Side-chain preferences of an antibody Fv directed at a KH domain of rat Far upstream element-binding protein 2

The target, a KH domain of Far upstream element-binding protein 2 from Rattus norvegicus, has the sequence: GGEMTFSIPTHKCGLVIGRGGENVKAINQQTGAFVEISRQLPPNGDPNFKLFVIRGSPQQIDHAKQLI

The starting Fv consists of these heavy and light variable domains: VH: EVKLVESGGGLGQPGGSLRLSCATSGFTFSDSVMNWARQPPGKALEWLGFIDNFQGVETTEYSASVKGRFTISRDNSQGILYLQMNTLRAEDSATYYCARGSPKGTDYWGQGTSVTVSS VL: DVLMTQTPLSLPVSLGDQASISCRFSQSLPKSILNIYLEWYLQKSGQSPKLLIYKVSNRASGVPDRFSGSGSGTDFTLKISRVEAEDLGVYYCFQYSDGPATFGGGTKLEIK

Predicted complex (target, then binder):
Amino acid sequence: GGEMTFSIPTHKCGLVIGRGGENVKAINQQTGAFVEISRQLPPNGDPNFKLFVIRGSPQQIDHAKQLI
Amino acid sequence: EVKLVESGGGLGQPGGSLRLSCATSGFTFSDSVMNWARQPPGKALEWLGFIDNFQGVETTEYSASVKGRFTISRDNSQGILYLQMNTLRAEDSATYYCARGSPKGTDYWGQGTSVTVSS
Amino acid sequence: DVLMTQTPLSLPVSLGDQASISCRFSQSLPKSILNIYLEWYLQKSGQSPKLLIYKVSNRASGVPDRFSGSGSGTDFTLKISRVEAEDLGVYYCFQYSDGPATFGGGTKLEIK
Repeated sequence: GGEMTFSIPTHKCGLVIGRGGENVKAINQQTGAFVEISRQLPPNGDPNFKLFVIRGSPQQIDHAKQLI
Repeated sequence: EVKLVESGGGLGQPGGSLRLSCATSGFTFSDSVMNWARQPPGKALEWLGFIDNFQGVETTEYSASVKGRFTISRDNSQGILYLQMNTLRAEDSATYYCARGSPKGTDYWGQGTSVTVSS
Repeated sequence: DVLMTQTPLSLPVSLGDQASISCRFSQSLPKSILNIYLEWYLQKSGQSPKLLIYKVSNRASGVPDRFSGSGSGTDFTLKISRVEAEDLGVYYCFQYSDGPATFGGGTKLEIK
């Protein structure tokens, strides 16, 4: 499997995660991918963004990205 | 039983600071989204912000009215939520509530602590 | 940021009346992946808010079936089929589907 990293504006992270993480859980169930939030800052260190990582096959990653 | 108790309210000065605490029990605090809201006397509820600890990573969001002046933090080992209120203004006078978030909404609220900021 | 308007500000009723409270938005609330996070709360005099409805139309635990929520897009409604004395107080809509969470301005349900 592979992985992809992407940035989400900090003020939209809650919408991606969902209350109680339910949105991430649903993405993982529908796609077979594994979405997680990274402790690392974005490449330029911008605190207005958070990094997320998607792990899986290229098809699983693409599907998860589309749902987000 | 889920319990939330706010404390630390009182009289503040314009431009000063206050720190509010919310002691919790009866649930796994480290897994929970925690919120702060306030209500000036006789006025509507206003959401202030939340702090989540998703997958062990803290994220925060704030209303425009307090962003840059207030900071939400948490002590997961003690189960305590904090609101650091800096650069106080008269319009910050309100009852402050902490509340637990879940997929089924904000289902448990504390009884509130009163803050008065006078000139 | 989405402008949120709750109406009416005051809703005088007689006991047994049907009541309807509206929450409107300047733009359609987005669906994220699962649902629209739109909620209704009741705050009785001297008390903390109590959750009534979550995700537009789901009743919270212990909430009587005379309370119902509905809506989509820009318009959302809370209905009370037969108002009882225990229902009096201030109702708030709340959203967390676009940007920072917000409460509506409140609707005071009171006796005529």

Numbering is sequential along each chain. Antibody residues are labelled heavy or light, and all others belong to the target. The site centres on a loop, G18 to G21, flanked by helices bearing G14, L15 and I17 on one side and E22, N23 and I27 on the other. Beside them lies a strand containing E36 and I37.

Initially, heavy CDR-H2 covers I17, G21 and V24 and runs along the strand, while light CDR-L1 lies against the helix bearing N23. Light E39 forms a salt bridge with R19, and light K55 forms one with E22. All structures and binding effects described here are predictions from computer models, not measurements. Each mutant is built on, and compared with, the best design so far, termed the incumbent.

As a result of heavy T106Q with light S32N, I33D and L34W, much predicted affinity is lost. The mutant cannot be placed reliably on the target. Previously, heavy T106 hydrogen-bonds to R19, light S32 to N23 and the L15 backbone, and light I33 and L34 touch I27 and A26, respectively. An acid and a bulky indole may suit this nonpolar patch poorly, but their effects cannot be separated from the others.

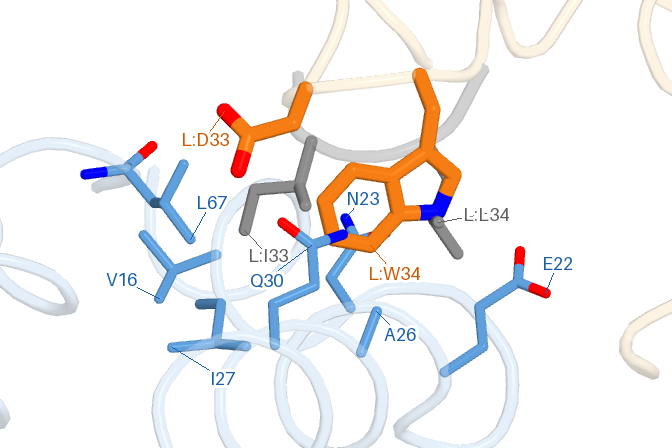
Light I33D and L34W are overlaid on the earlier pose near N23, A26 and I27, with old side chains in gray, new ones in orange and target residues in blue. In every panel, a dashed line is a polar contact in that particular model; the text goes by what most predictions agree on, which may be fewer bonds.

The mutant carrying heavy F50L and light S32N outperforms the incumbent in predicted binding and replaces it. Heavy position 50, in CDR-H2, gives up a marginal contact with G14, and light N32 merely grazes N23, without the serine's hydrogen bonds. Elsewhere, heavy T59 now rests against C13 and K50, and heavy P103 reaches E22. The benefit may therefore be indirect, arising from how the Fv settles on the target.

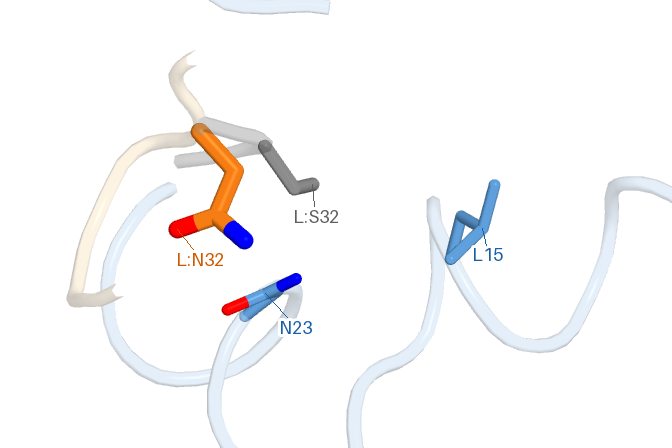
Light S32N is shown with target L15 and N23.

Combining heavy V33I, L50F and N53T with light Y96R likely disfavors complex formation strongly, and no dependable pose emerges. The three heavy positions had little or no target contact, whereas light Y96, in CDR-L3, lay against G14 and L15. Arginine removes that aromatic surface and brings positive charge near R19, a plausible but unproven cause.

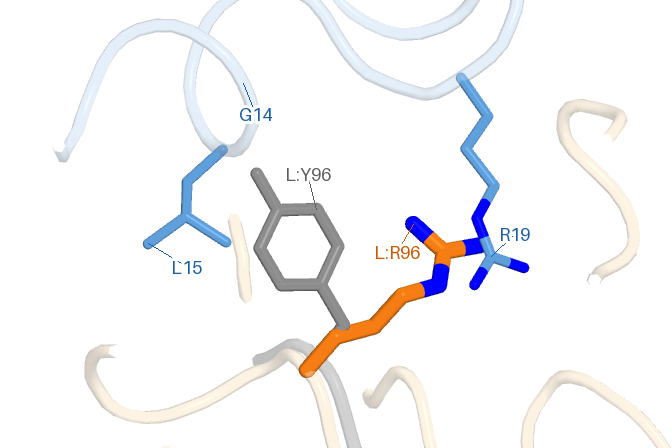
Light Y96R is overlaid on the earlier pose beside target G14, L15 and R19.

As a variant of the incumbent, heavy P103Y with light Y37G is predicted to be a much weaker binder. Heavy P103, in CDR-H3, fits against R19, G20 and E22, but tyrosine keeps only E22. Glycine removes the light Y37 ring from G18, R19 and E22, along with its hydrogen bonds to E22 and the R19 backbone. Light Y96 also shifts from G14 and L15 to R19, suggesting a broadly disturbed fit around the loop.

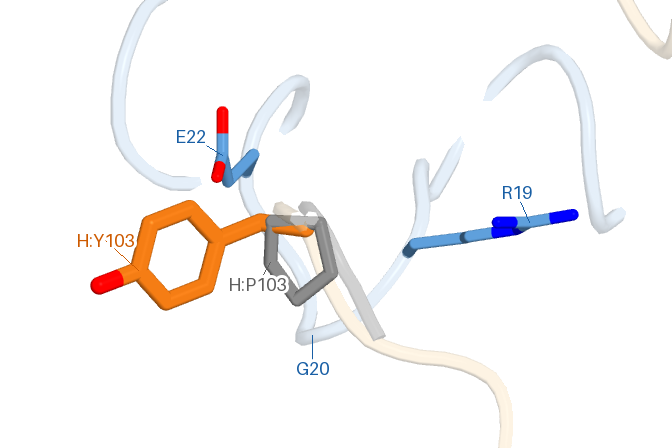
Heavy P103Y is shown with target R19, G20 and E22.

The predicted outcome of heavy G105D with light S97A is a loss of binding. An aspartate in CDR-H3 might be expected to pair with R19, yet even the glycine's faint contact disappears. Light position 97 brushes L15 both before and after. These small changes do not explain the result.

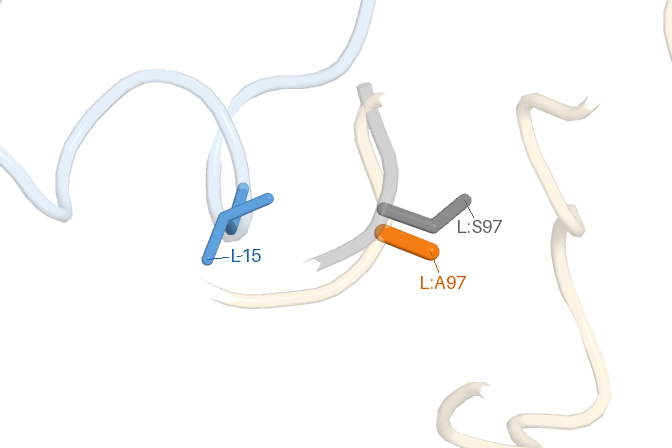
Light S97A is shown beside target L15.

Heavy T59R with light I33V, Y37N and K55R seems to hurt binding in the model. Light V33 retains the isoleucine's contacts with I27 and L67 and adds a backbone hydrogen bond to N23, but heavy R59 keeps C13 without K50. Light N37 abandons the tyrosine's contacts around the loop, and light R55 loses the salt bridge. E22 is thus deprived of both polar partners, which may outweigh the new contacts along CDR-L1.

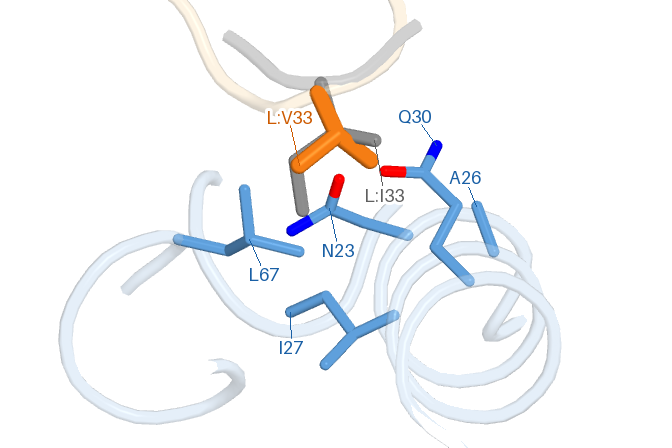
Light I33V is shown with target N23, A26, I27, Q30 and L67.

With heavy Q55E and V57H, predicted affinity falls sharply. Heavy Q55 hydrogen-bonds to the I37 backbone and, through its own main chain, to R39. Glutamate loses both bonds and lies against the acidic E36. Heavy H57 keeps the valine's contacts with I37 and R39 and bonds to the I37 backbone itself, evidently without compensating. The strand may prefer glutamine because its amide can donate a hydrogen bond, which a carboxylate cannot.

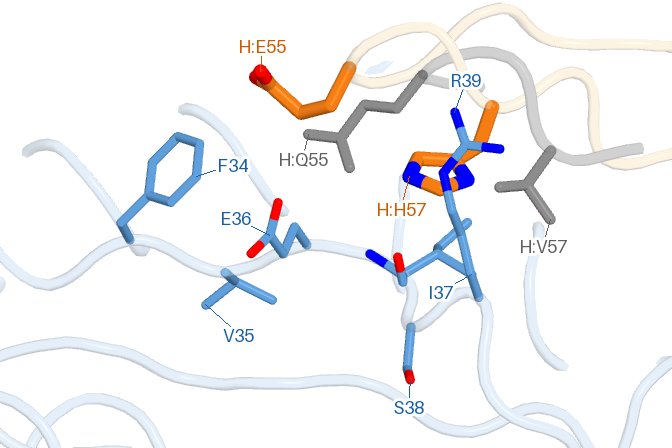
Heavy Q55E and V57H are shown along target residues F34 to R39.

The mutant bearing heavy D52K and P103D falls far short of the incumbent in predicted binding. Heavy D52, in CDR-H2, only skims I17, and lysine gains a hydrogen bond to the G18 backbone. Heavy D103, however, loses the proline's contacts with R19 and G20 and sits close to E22, where repulsion is likely. Heavy T59 also separates from C13 and K50, and heavy E61 from H11.

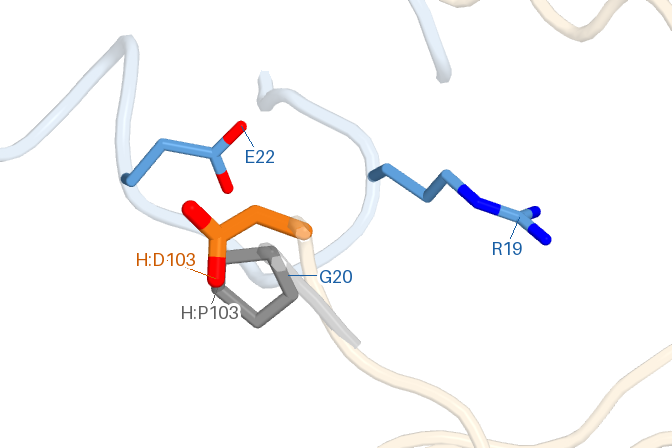
Heavy P103D is shown with target R19, G20 and E22.

Heavy S102K with light N32D, L34I and Y37F likely impairs complex formation severely, leaving no credible pose. In the incumbent, the heavy S102 backbone bonds to R19, light N32 grazes N23, and light L34 touches E22 and A26. Phenylalanine lacks the hydrogen-bonding hydroxyl of light Y37, and lysine adds positive charge near R19. Either could contribute, but neither is tested alone.

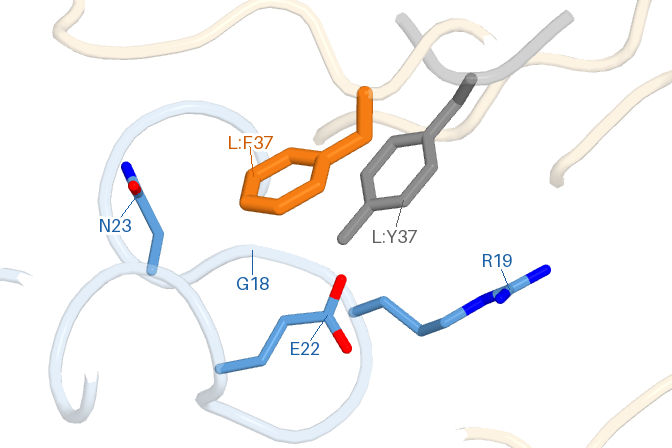
Light Y37F is shown with target G18, R19, E22 and N23.

Relative to the incumbent, heavy T59V with light Y37Q is predicted to be about as effective a binder, and is not adopted. Valine, similar in shape to threonine, keeps C13 but not K50. Light Q37 retains only a slight contact with E22. The contacts do not explain this tolerance, but it shows that the tyrosine is not indispensable in the model.

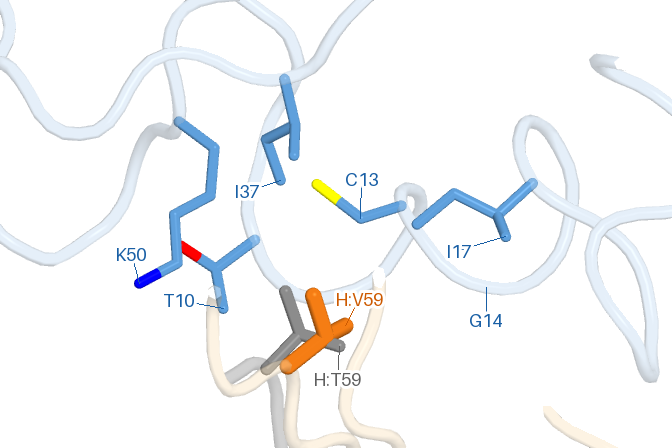
Heavy T59V is shown among target T10, C13, G14, I17, I37 and K50.

The computed outcome of heavy E58F with light I33K is no real change in binding, so the incumbent stands. Heavy position 58 remains at the fringe, near K50. Light K33 leaves I27 and L67, but light L34 takes over I27 and light N35 hydrogen-bonds to N23. CDR-L1 appears able to rearrange and offset the loss of the isoleucine.

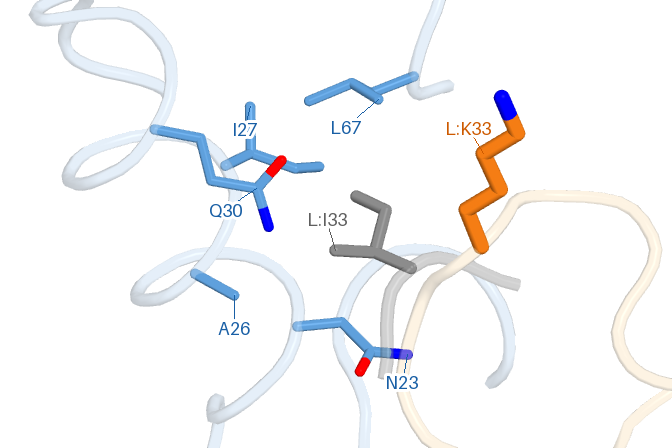
Light I33K is shown with target N23, A26, I27, Q30 and L67.

Light Y96E with S97N appears to weaken modelled binding. The glutamate trades the tyrosine's contacts with G14 and L15 for a salt bridge to R19, while light N97, like serine, hardly reaches L15. Light N35 gains hydrogen bonds to E22 and N23. The added polar contacts apparently do not make up for uncovering the first helix.

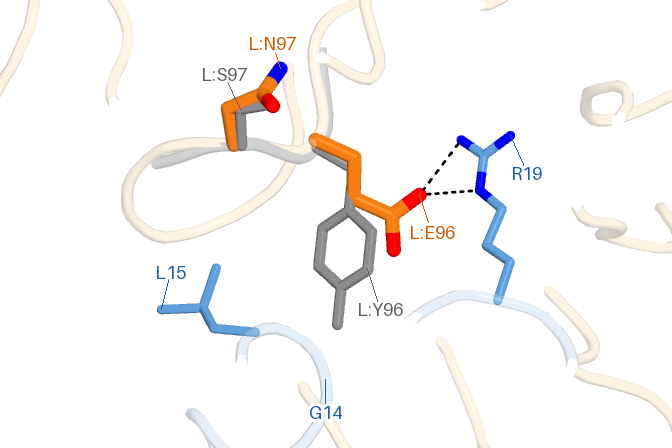
Light Y96E and S97N are shown with target G14, L15 and R19.

As a result of heavy S102T with light Y37F, F94I and G99R, predicted affinity drops steeply, and the Fv has no reliable placement. Light F94 and G99, both in CDR-L3, had only glancing contacts with R19 and L15, respectively. Arginine may crowd the space left by glycine. This mutant also shares with an earlier one both light Y37F and a change at heavy S102, the backbone partner of R19, so these suspects remain confounded.

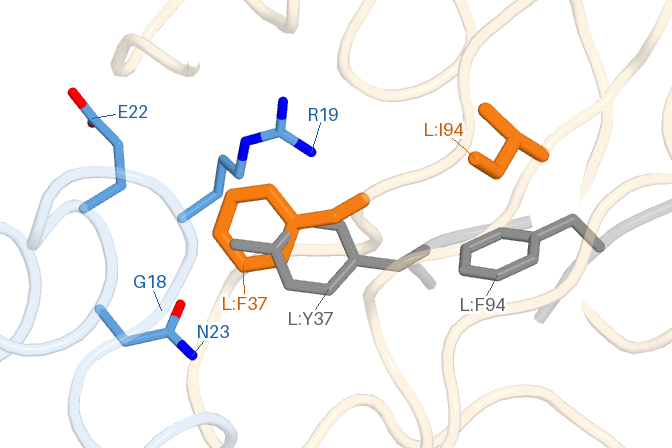
Light Y37F and F94I are shown with target G18, R19, E22 and N23.

The mutant carrying heavy T106Y with light I33K, F94L and S97Y surpasses the incumbent in predicted binding, and all four substitutions are carried forward. Heavy Y106 lies against R19, which the threonine scarcely reached, and aromatic rings generally pair well with arginine. Light L94 and Y97 remain marginal to R19 and L15. Light K33 again leaves the target, as light L34 moves from A26 to I27 and light N35 engages E22 and N23. A similar rearrangement was neutral earlier, making heavy Y106 a plausible contributor, though it is not isolated.

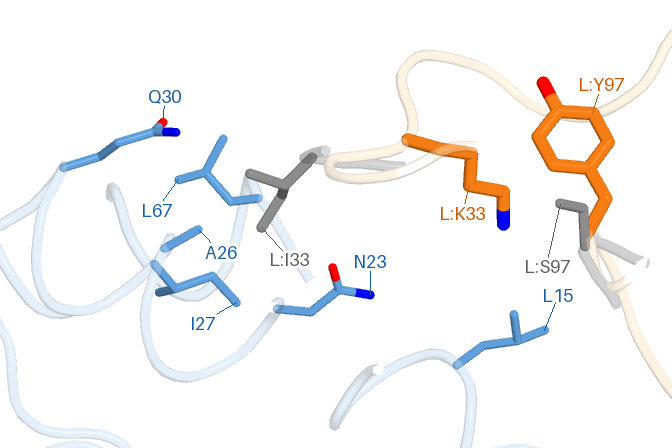
Light I33K and S97Y are shown with target L15, N23, A26, I27, Q30 and L67.

Heavy D52H and F54A with light N35Q and Y96W likely disfavor complex formation greatly, and the pose becomes uncertain. Heavy D52 was peripheral, but heavy F54 covered I17, G21, V24 and I37, a nonpolar patch that alanine is too small to span. The larger light-chain residues may also disrupt the hydrogen bonds from light N35 to N23 and from light Y96 to the L15 backbone.

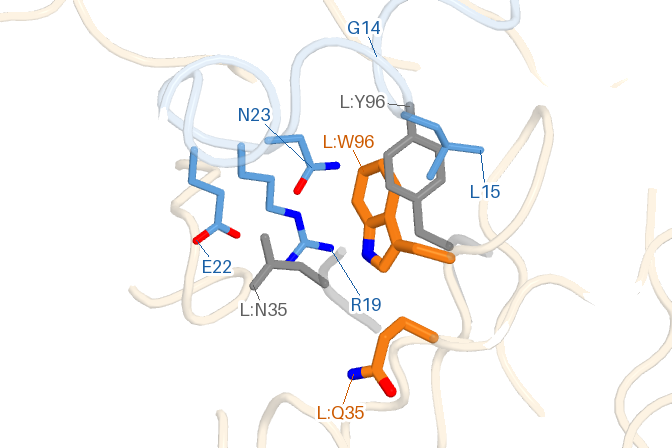
Light Y96W and N35Q are overlaid on the earlier pose near target G14, L15, R19, E22 and N23.

As a variant of the incumbent, heavy P103S with light L34I, E39D and Y97M is a comparable binder by prediction, and is not retained. Light D39 preserves the salt bridge to R19, light I34 keeps I27 while exchanging N23 for A26, and light M97 stays marginal to L15. Heavy S103 touches the loop more lightly than proline, and heavy Y106 loses its hold on R19, so that ring contact is apparently not essential.

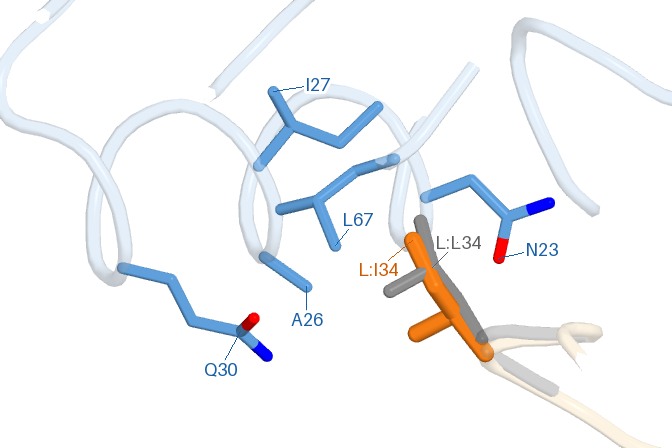
Light L34I is shown with target N23, A26, I27, Q30 and L67.

The predicted outcome of heavy Q55N, V57I and Y106F with light K55R is a large loss of binding. Heavy F106 still meets R19, and light R55 maintains the salt bridge to E22. The main changes lie along the strand, where heavy I57 exchanges K50 for S38. Heavy N55 bonds to R39 through its backbone but loses the glutamine's contacts with E36 and I37, including the I37 hydrogen bond, perhaps because it is too short.

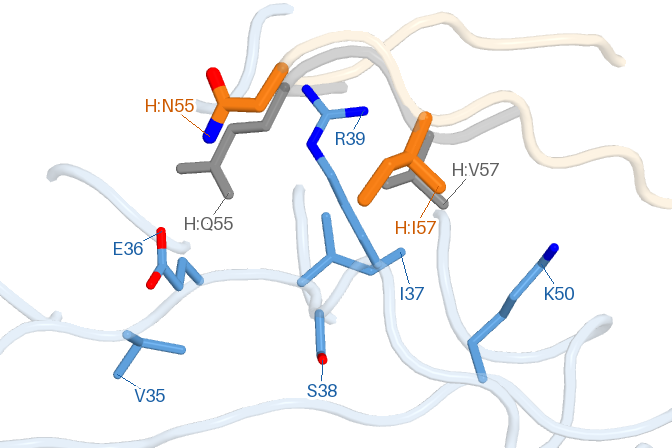
Heavy V57I and Q55N are shown with target V35 to R39 and K50.

The best design overall carries heavy F50L and T106Y with light S32N, I33K, F94L and S97Y. It has a confidently modelled interface and is predicted to bind far better than the starting Fv. Its sequence is: VH: EVKLVESGGGLGQPGGSLRLSCATSGFTFSDSVMNWARQPPGKALEWLGLIDNFQGVETTEYSASVKGRFTISRDNSQGILYLQMNTLRAEDSATYYCARGSPKGYDYWGQGTSVTVSS VL: DVLMTQTPLSLPVSLGDQASISCRFSQSLPKNKLNIYLEWYLQKSGQSPKLLIYKVSNRASGVPDRFSGSGSGTDFTLKISRVEAEDLGVYYCLQYYDGPATFGGGTKLEIK

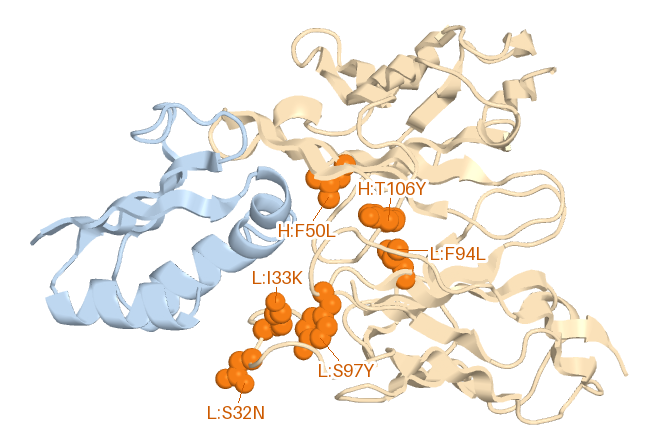
The final complex is shown with the target in pale blue, the Fv in pale orange and side chains that differ from the start as orange spheres.

Taken together, the predictions favor a heavy CDR-H2 with a large nonpolar residue, F54, over the I17 and V24 patch, and with Q55, G56 and V57 along the strand and R39. The glutamine's bond to the I37 backbone appears valuable, although heavy positions 55 and 57 only ever change together. At the central loop, the predictions favor an acid at light 39 for R19, lysine at light 55 for E22, and a compact, uncharged residue at heavy 103. Tyrosine suits heavy 106 beside R19, light 96 over G14 and L15, and light 37, where glutamine is also tolerated.

Around this core, heavy T59 meets C13 and K50, heavy E61 meets H11 and G14, and light D98 pairs with K12. Light 34 accepts leucine or isoleucine against I27, light N35 bonds to N23, and light 33 need not touch the target. The changes to avoid, all inferred from combined substitutions, are acids placed against E22 or E36, added positive charge near R19, replacement of light Y96 or heavy F54, and removal of both polar partners of E22.